Substitutions in a nanobody designed against V-type ATP synthase subunit F

The target was subunit F of the V-type ATP synthase from Thermoprotei, and the binder was a nanobody. Residues are numbered sequentially along each chain, not by an antibody scheme.

Target sequence: MLQIVIIGEKETVTTFATLGVRGVIVNSADEMYKELLENAKKEDIGLILLSEAFSRKIRDKINNFRLKNPIPIILEVPSRLTKEKVYFDYKDIIKKSMGVKI

Starting nanobody: QVQLVESGGGLVQAGASLRLSCAASGSISDSIILQMGWYRQAPGKQRELVAAIISLVDMINYADSVKGRFTISRDRAKNMVYLQMNSLKPEDTAVYYCNFRLFRGGRRGESWGQGTQVTVSS

Predicted structure:
Amino acid sequence: MLQIVIIGEKETVTTFATLGVRGVIVNSADEMYKELLENAKKEDIGLILLSEAFSRKIRDKINNFRLKNPIPIILEVPSRLTKEKVYFDYKDIIKKSMGVKI
Amino acid sequence: QVQLVESGGGLVQAGASLRLSCAASGSISDSIILQMGWYRQAPGKQRELVAAIISLVDMINYADSVKGRFTISRDRAKNMVYLQMNSLKPEDTAVYYCNFRLFRGGRRGESWGQGTQVTVSS
């Protein structure tokens, strides 16, 4: 089954998690990059979301990762989104993540 | 298997327009499409991204060199992806490849078309 993971600060990860998206909470851009590399090795992960709160600090590394790794797809998301905004803007991601994992 | 077939290439003069099409067929219903896009490769150069759609959010990315001139779009019902190329320049001369990134049978994968030649004369 396709896995989708968000990596970011607590507020952003918690908001996506309430809508069924698996998350990894990190406290720095360096931790975000380590988690990106570790999760990208997992064959069932097709999409990784990165909170811009940290990803903007390491964008060159992320862009280099994209050049070398066509999959998983890396999508940067704004921080501090409301639950309603996440549901509206990312509904297809939420649908693919939905199930007994709520 | 997902098969991709490009069409719409050709020889045109600078300033002209072309529309490329990519038809996807095969085991599409068994696949989750993660990204659809166009890449190009000029002789002696590396393949580069031109435009892509991230399918689950409909987010579109363009190479800087084509912003404002090229438009990517899709027809979800027909499994078609298009590249409208306006104000063509000689430096747009390349083989253009359609690419799908997908998830099927528990694993990640890609499909590439065979490519279509675009030649822009001055």

The starting design lay across a largely hydrophobic surface. From CDR1, L34 and Q35 rested on the target's strand residue I73, while I32 reached target L2 and K96. In CDR2, I54 also met target I73, and L56, V57 and M59 covered target L75 and the helix bearing Y90 and I93. CDR3 sat against the target's P70 and I71, with R101 and R108 hydrogen bonding to the target backbone.

All structures and binding effects here were computed, not measured, and may be mistaken. Each round altered the best design so far, called the incumbent, which at first was the starting design.

Round 1. V57N was predicted to be highly detrimental to binding relative to the incumbent. The CDR2 valine had nestled against target L75, Y90 and I93, whereas the variant could not be placed reliably. Asparagine is similar in size but polar, and these greasy neighbours probably could not replace the water its amide would shed.

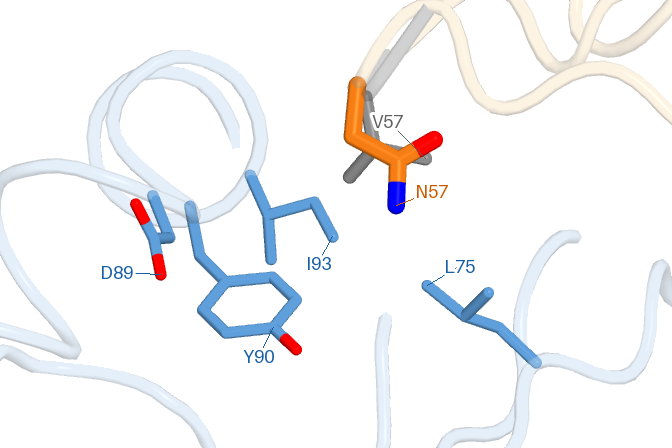
V57N overlaid on the earlier pose beside target L75, Y90 and I93, with the old side chain gray, the new one orange and target residues blue. Only one of the repeated predictions is pictured each time, with dashes for its possible hydrogen bonds; the text goes by what most predictions agree on, which may be fewer bonds.

Round 2. R101E/R108W probably impaired binding severely. These CDR3 arginines had donated hydrogen bonds to the target backbone, R101 at P70 and R108 at A40, K42 and I45. No dependable complex emerged. Glutamate cannot donate such bonds and tryptophan is bulky and rigid, so either could have been responsible.

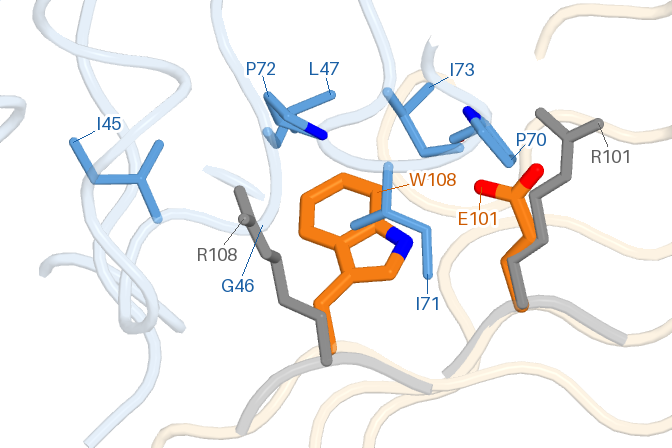
R101E/R108W overlaid on the earlier pose near target I45, P70, I71 and I73.

Round 3. With L34T/E110Q in place, the target was predicted to be engaged far less well. L34 in CDR1 had lain against target L2, G46 and I73, and E110 in CDR3 against target P70. The variant's position was uncertain. Shorter, more polar threonine may have covered the hydrophobic patch poorly, although the loss of charge at 110 was not tested separately.

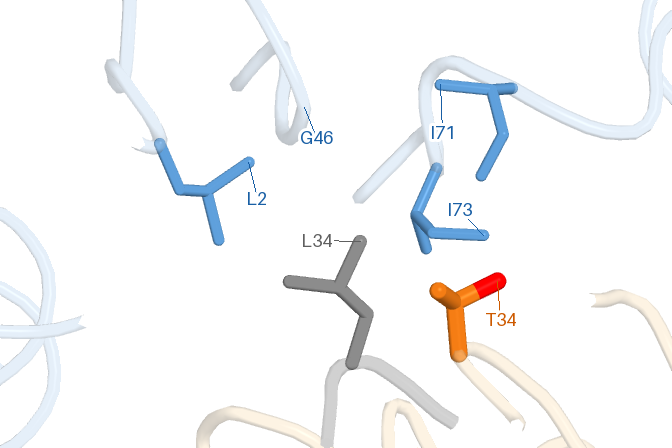
L34T with target L2, G46, I71 and I73.

Round 4. With G106N, the modelled complex seemed much more loosely bound. This CDR3 glycine had only grazed target E43 and D44, so its contacts did not explain why the variant lacked a convincing pose. Glycine permits unusual backbone angles, which the loop may have needed.

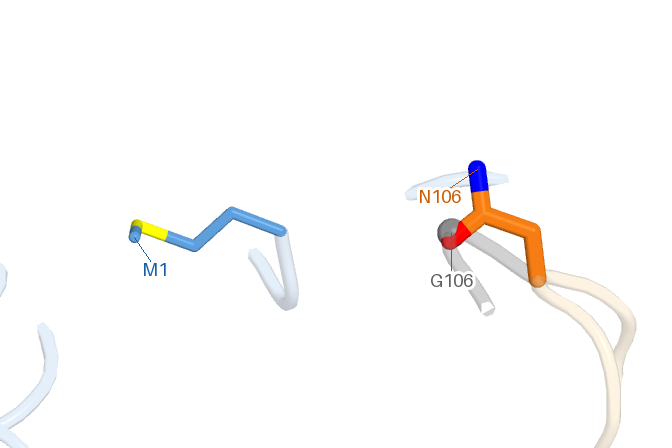
G106N shown with target M1.

Round 5. Given R101S/F103W, the variant was expected to fall far short of the incumbent. In CDR3, R101 had spanned target P70, I71 and I73, and F103 had leaned on target M1, L2 and D44. No trustworthy arrangement was found. Serine may have left a gap, or the larger indole may have crowded the target's N terminus.

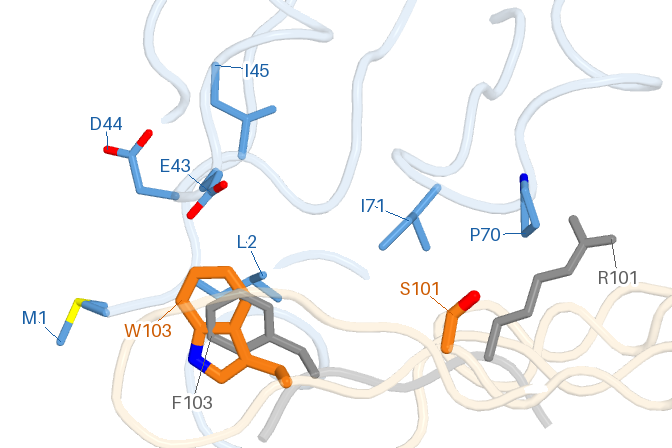
R101S/F103W near target M1, L2, D44, P70 and I71.

Round 6. With Q35M/R101F, the complex was predicted to be about as stable as before, and the incumbent was kept. Methionine retained the contact with target I73 and added P70. Phenylalanine covered target P70 and I71 but gave up I73 and the backbone hydrogen bond. As the binder shifted, V57 gained target L47 and I73, while I32 left target K96. Added nonpolar packing may have offset these losses.

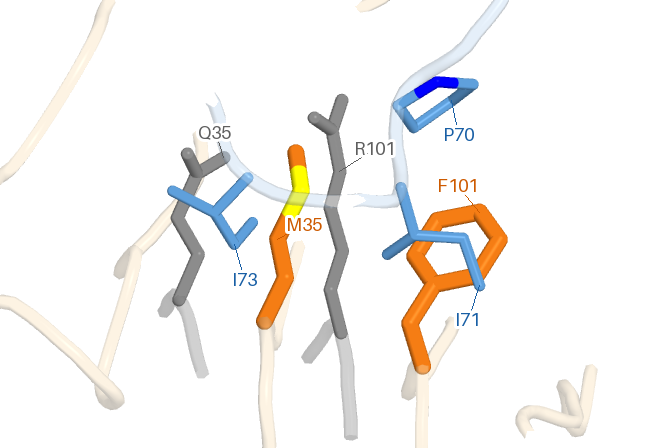
Q35M/R101F with target P70, I71 and I73.

Round 7. I54M/G109F was likely to be very harmful to binding. I54 in CDR2 had sat on target I73, while G109 in CDR3 had scarcely brushed target I71. The variant had no well-defined pose. Flexible methionine might have fitted the strand less snugly than branched isoleucine, or a phenyl ring might have disturbed CDR3.

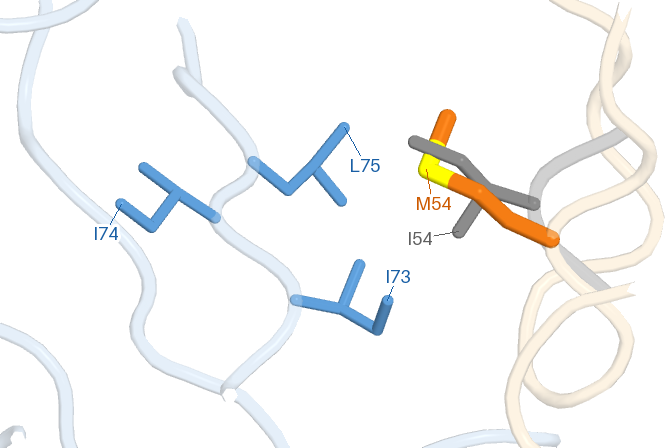
I54M beside target I73, I74 and L75.

Round 8. R101H probably weakened binding. Like phenylalanine earlier, histidine kept target P70 and I71 but lost I73 and the backbone hydrogen bond. The binder moved, bringing L56 onto target L2 and I73 but taking Q35 off I73. The smaller, more polar ring, with no methionine at 35 to assist it, may have compensated less well.

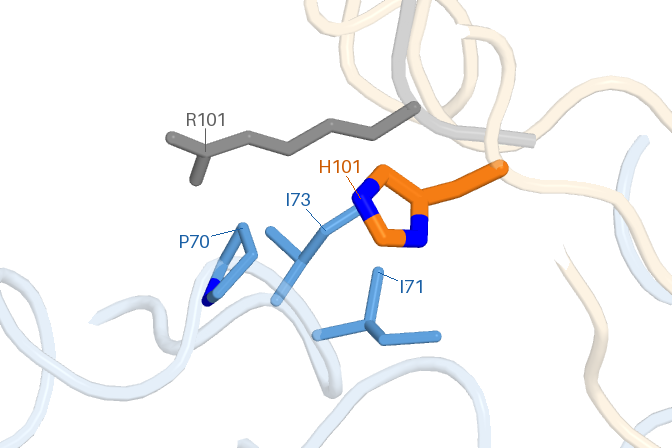
R101H with target P70, I71 and I73.

Round 9. With L56F/L102G in place, the target was engaged better in the prediction, and this variant became the incumbent. In CDR2, leucine had touched target D92, I93 and K96; phenylalanine kept the latter pair and reached L2 and S97. Position 102 in CDR3 stayed marginal to target I71. The binder resettled, losing I32's contacts but bringing in its framework: Y39 met target L67, and Q46 hydrogen bonded to target N63 and N64. The broader ring or a more pliable CDR3 could have encouraged this fit.

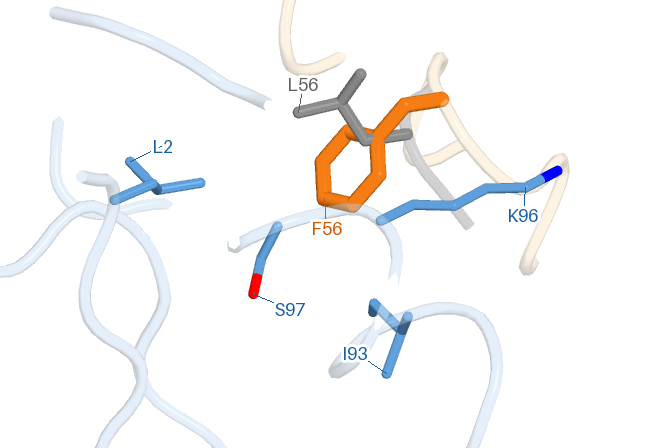
L56F near target L2, I93, K96 and S97, with the old binder overlaid on the new pose.

Round 10. With F56Y, the predicted complex seemed far looser. Phenylalanine had lain among target L2, I93, K96 and S97, and adding a hydroxyl left no credible pose. The ring tip probably lacked either room or a hydrogen-bonding partner, a difficulty that neither leucine nor phenylalanine would face.

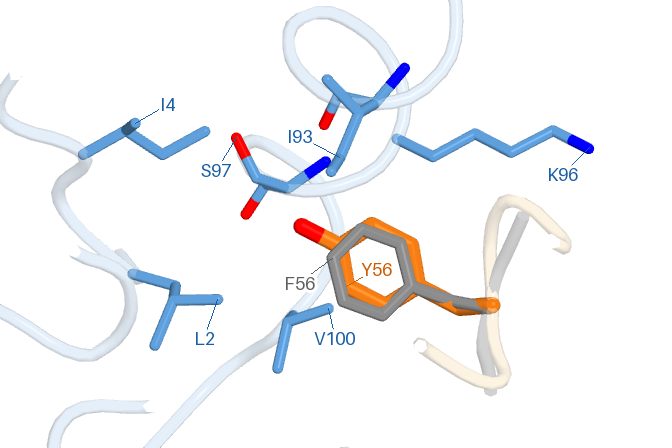
F56Y overlaid on the earlier pose among target L2, I93, K96 and S97.

Round 11. Given R108K, the variant was expected to surpass the incumbent, and it was carried forward. Arginine had touched target I71 and hydrogen bonded to the backbone of target K42, whereas lysine kept only the I71 contact. The contacts alone did not explain the gain. A slimmer side chain of the same charge may have suited the shifted binder.

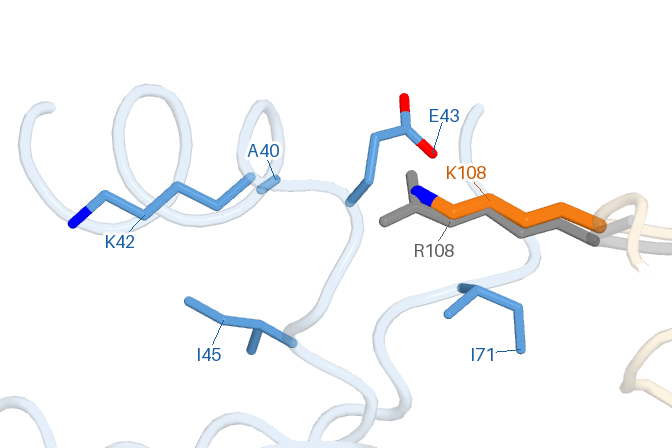
R108K near target A40, K42, I45 and I71.

Round 12. With Q35G, the complex was predicted to be much less stable. The CDR1 glutamine had rested on target I73, and without it the binder found no reliable position. Methionine had preserved that contact in round 6, suggesting that the site needed a side chain with some reach more than it needed an amide.

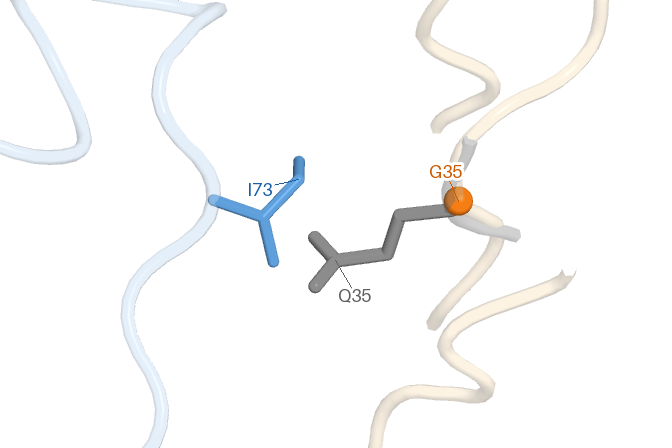
Q35G overlaid on the earlier pose beside target I73.

Round 13. L34P/G102A was predicted to be detrimental to binding. Leucine had bridged target L2, I71 and I73, but proline made no lasting contact, and alanine at 102 only skimmed target I71 and I73. In the altered pose, Q35 gained a hydrogen bond to the backbone of target I74, while I54 left target I73 and Q46 lost its bond to target N63. Proline's short, constrained ring was a plausible cause, though it was not isolated.

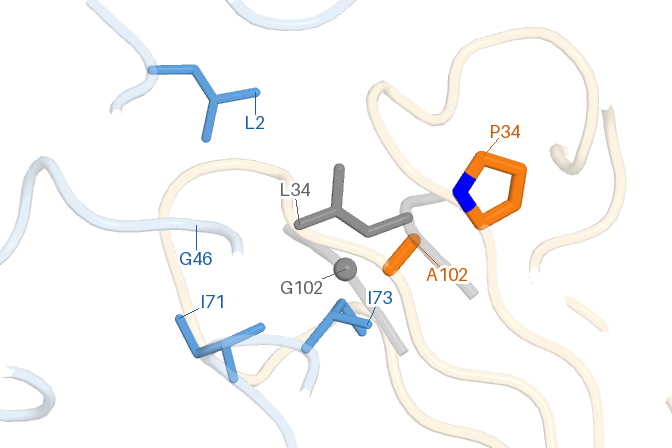
L34P/G102A with target L2, G46, I71 and I73.

Round 14. L34T/I54M probably impaired binding greatly. The leucine and isoleucine had flanked target I73, with L34 extending to target L2 and I71 and I54 to target L75. The variant could not be positioned with confidence. Each substitution had already appeared in an unfavourable pair, which hinted that this patch was sensitive to shape without apportioning blame.

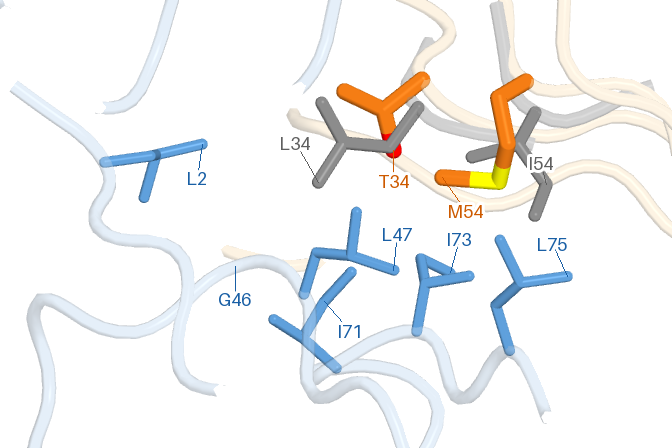
L34T/I54M overlaid on the earlier pose near target L2, I71, I73 and L75.

Round 15. With I54A/R101K in place, the modelled binder engaged the target far worse. Alanine lost isoleucine's hold on target I73 and L75. Lysine touched target I73 but lost P70 and the hydrogen bonds that arginine by then made to the backbone of target R66 and N69. The pose also changed, placing binder K67 near the like-charged target R59. Lost packing, lost bonds and repulsion may all have contributed.

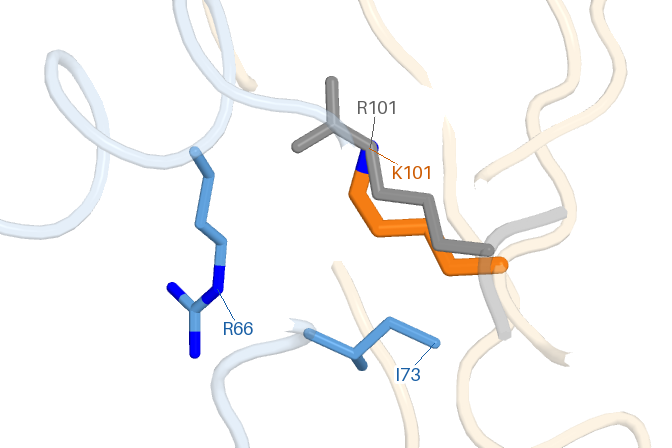
R101K near target R66 and I73, with the old binder overlaid on the new pose.

Round 16. With F56L/K108R, which restored two starting residues, the computed complex seemed more loosely bound. Phenylalanine, by then against target L47 and K96, gave way to a leucine that touched target V100 instead. Arginine kept target I71 and added hydrogen bonds to the backbone of target A40, K42 and I71. As in round 11, extra bonds here did not bring better predicted binding, although the share due to losing the ring remained unknown.

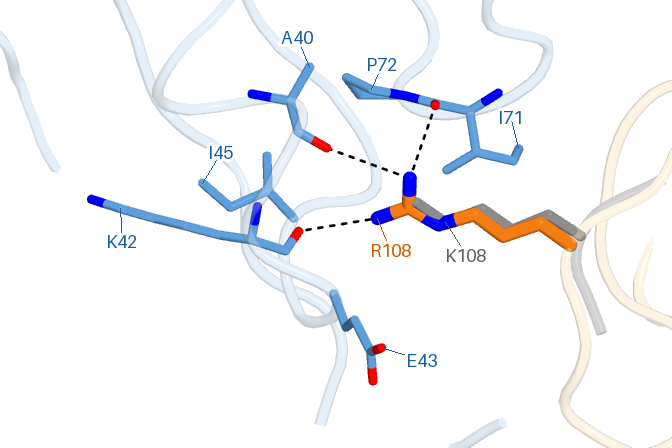
K108R with target A40, K42, I45 and I71.

Round 17. Given V57Y/R101Y, the variant was expected to fall well below the incumbent. V57 had fitted among target L47, D92 and I93, and R101 had combined backbone hydrogen bonds with packing on target P70 and I73. No convincing complex formed. Tyrosine may have been too large for the valine's site, or an inadequate replacement for arginine.

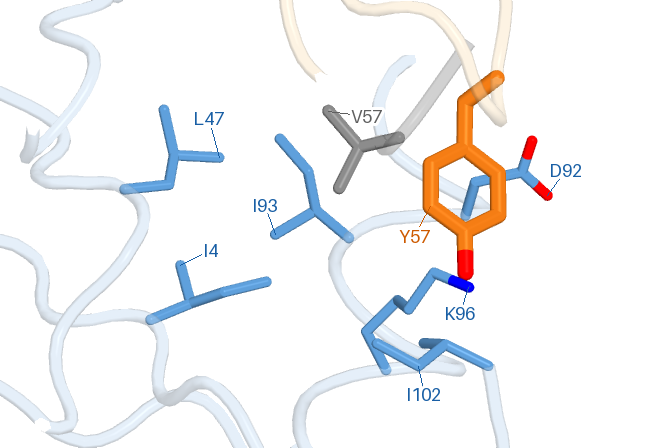
V57Y overlaid on the earlier pose near target L47, D92, I93 and K96.

Round 18. With I54G, the complex was predicted to be far less stable. Glycine kept no steady contact where isoleucine had covered target I73 and L75. Binder L34 also left target I71, and V57 left target L47, despite new hydrogen bonds elsewhere, such as binder N61 to the backbone of target E76. This single substitution supported the inference that I54 anchored the surrounding hydrophobic packing.

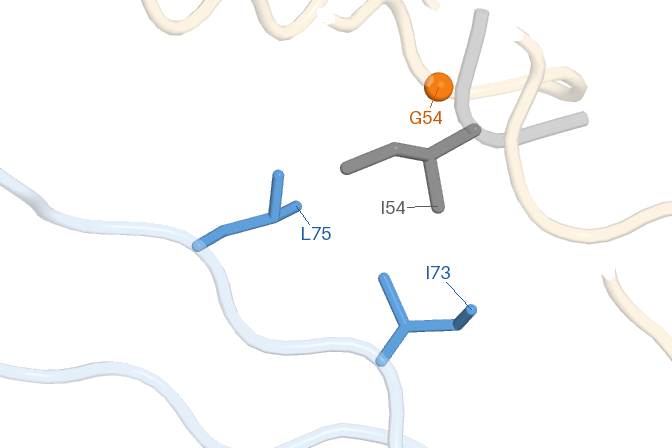
I54G beside target I73 and L75.

The best design was the incumbent from round 11, carrying L56F/L102G/R108K. It was predicted to bind far better than the starting design, with a confidently modelled interface.

Final nanobody: QVQLVESGGGLVQAGASLRLSCAASGSISDSIILQMGWYRQAPGKQRELVAAIISFVDMINYADSVKGRFTISRDRAKNMVYLQMNSLKPEDTAVYYCNFRGFRGGRKGESWGQGTQVTVSS

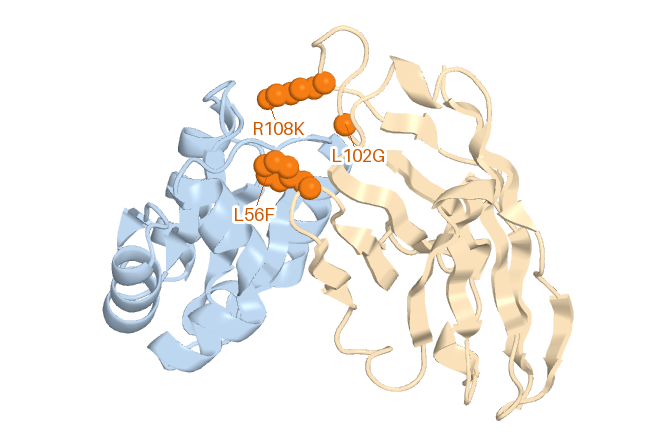
The final complex, with the target pale blue, the binder pale orange and side chains differing from the start as orange spheres.

The predictions favoured continuous nonpolar cover of the target's I71, I73, L75 and neighbouring residues. That meant isoleucine at binder position 54, leucine at 34, a side chain at 35 long enough to reach target I73, and compact valine at 57 against target L47 and I93. Phenylalanine was preferred at 56, though it arrived together with glycine at 102.

Around this core, the favoured design used R101 to pack on target P70 and bond to the nearby backbone, phenylalanine being tolerated there when accompanied by Q35M. Lysine was preferred to arginine at 108, beside target I71. The framework completed the interface, with Q46 bonding to target N63 and N64, Y39 resting on target L67, and D64 forming a salt bridge with target R59.

The clearest changes to avoid, by these predictions, were a polar amide at 57, a ring hydroxyl at 56, removal of the side chain at 35 or 54, histidine at 101, and asparagine in place of the CDR3 glycine at 106.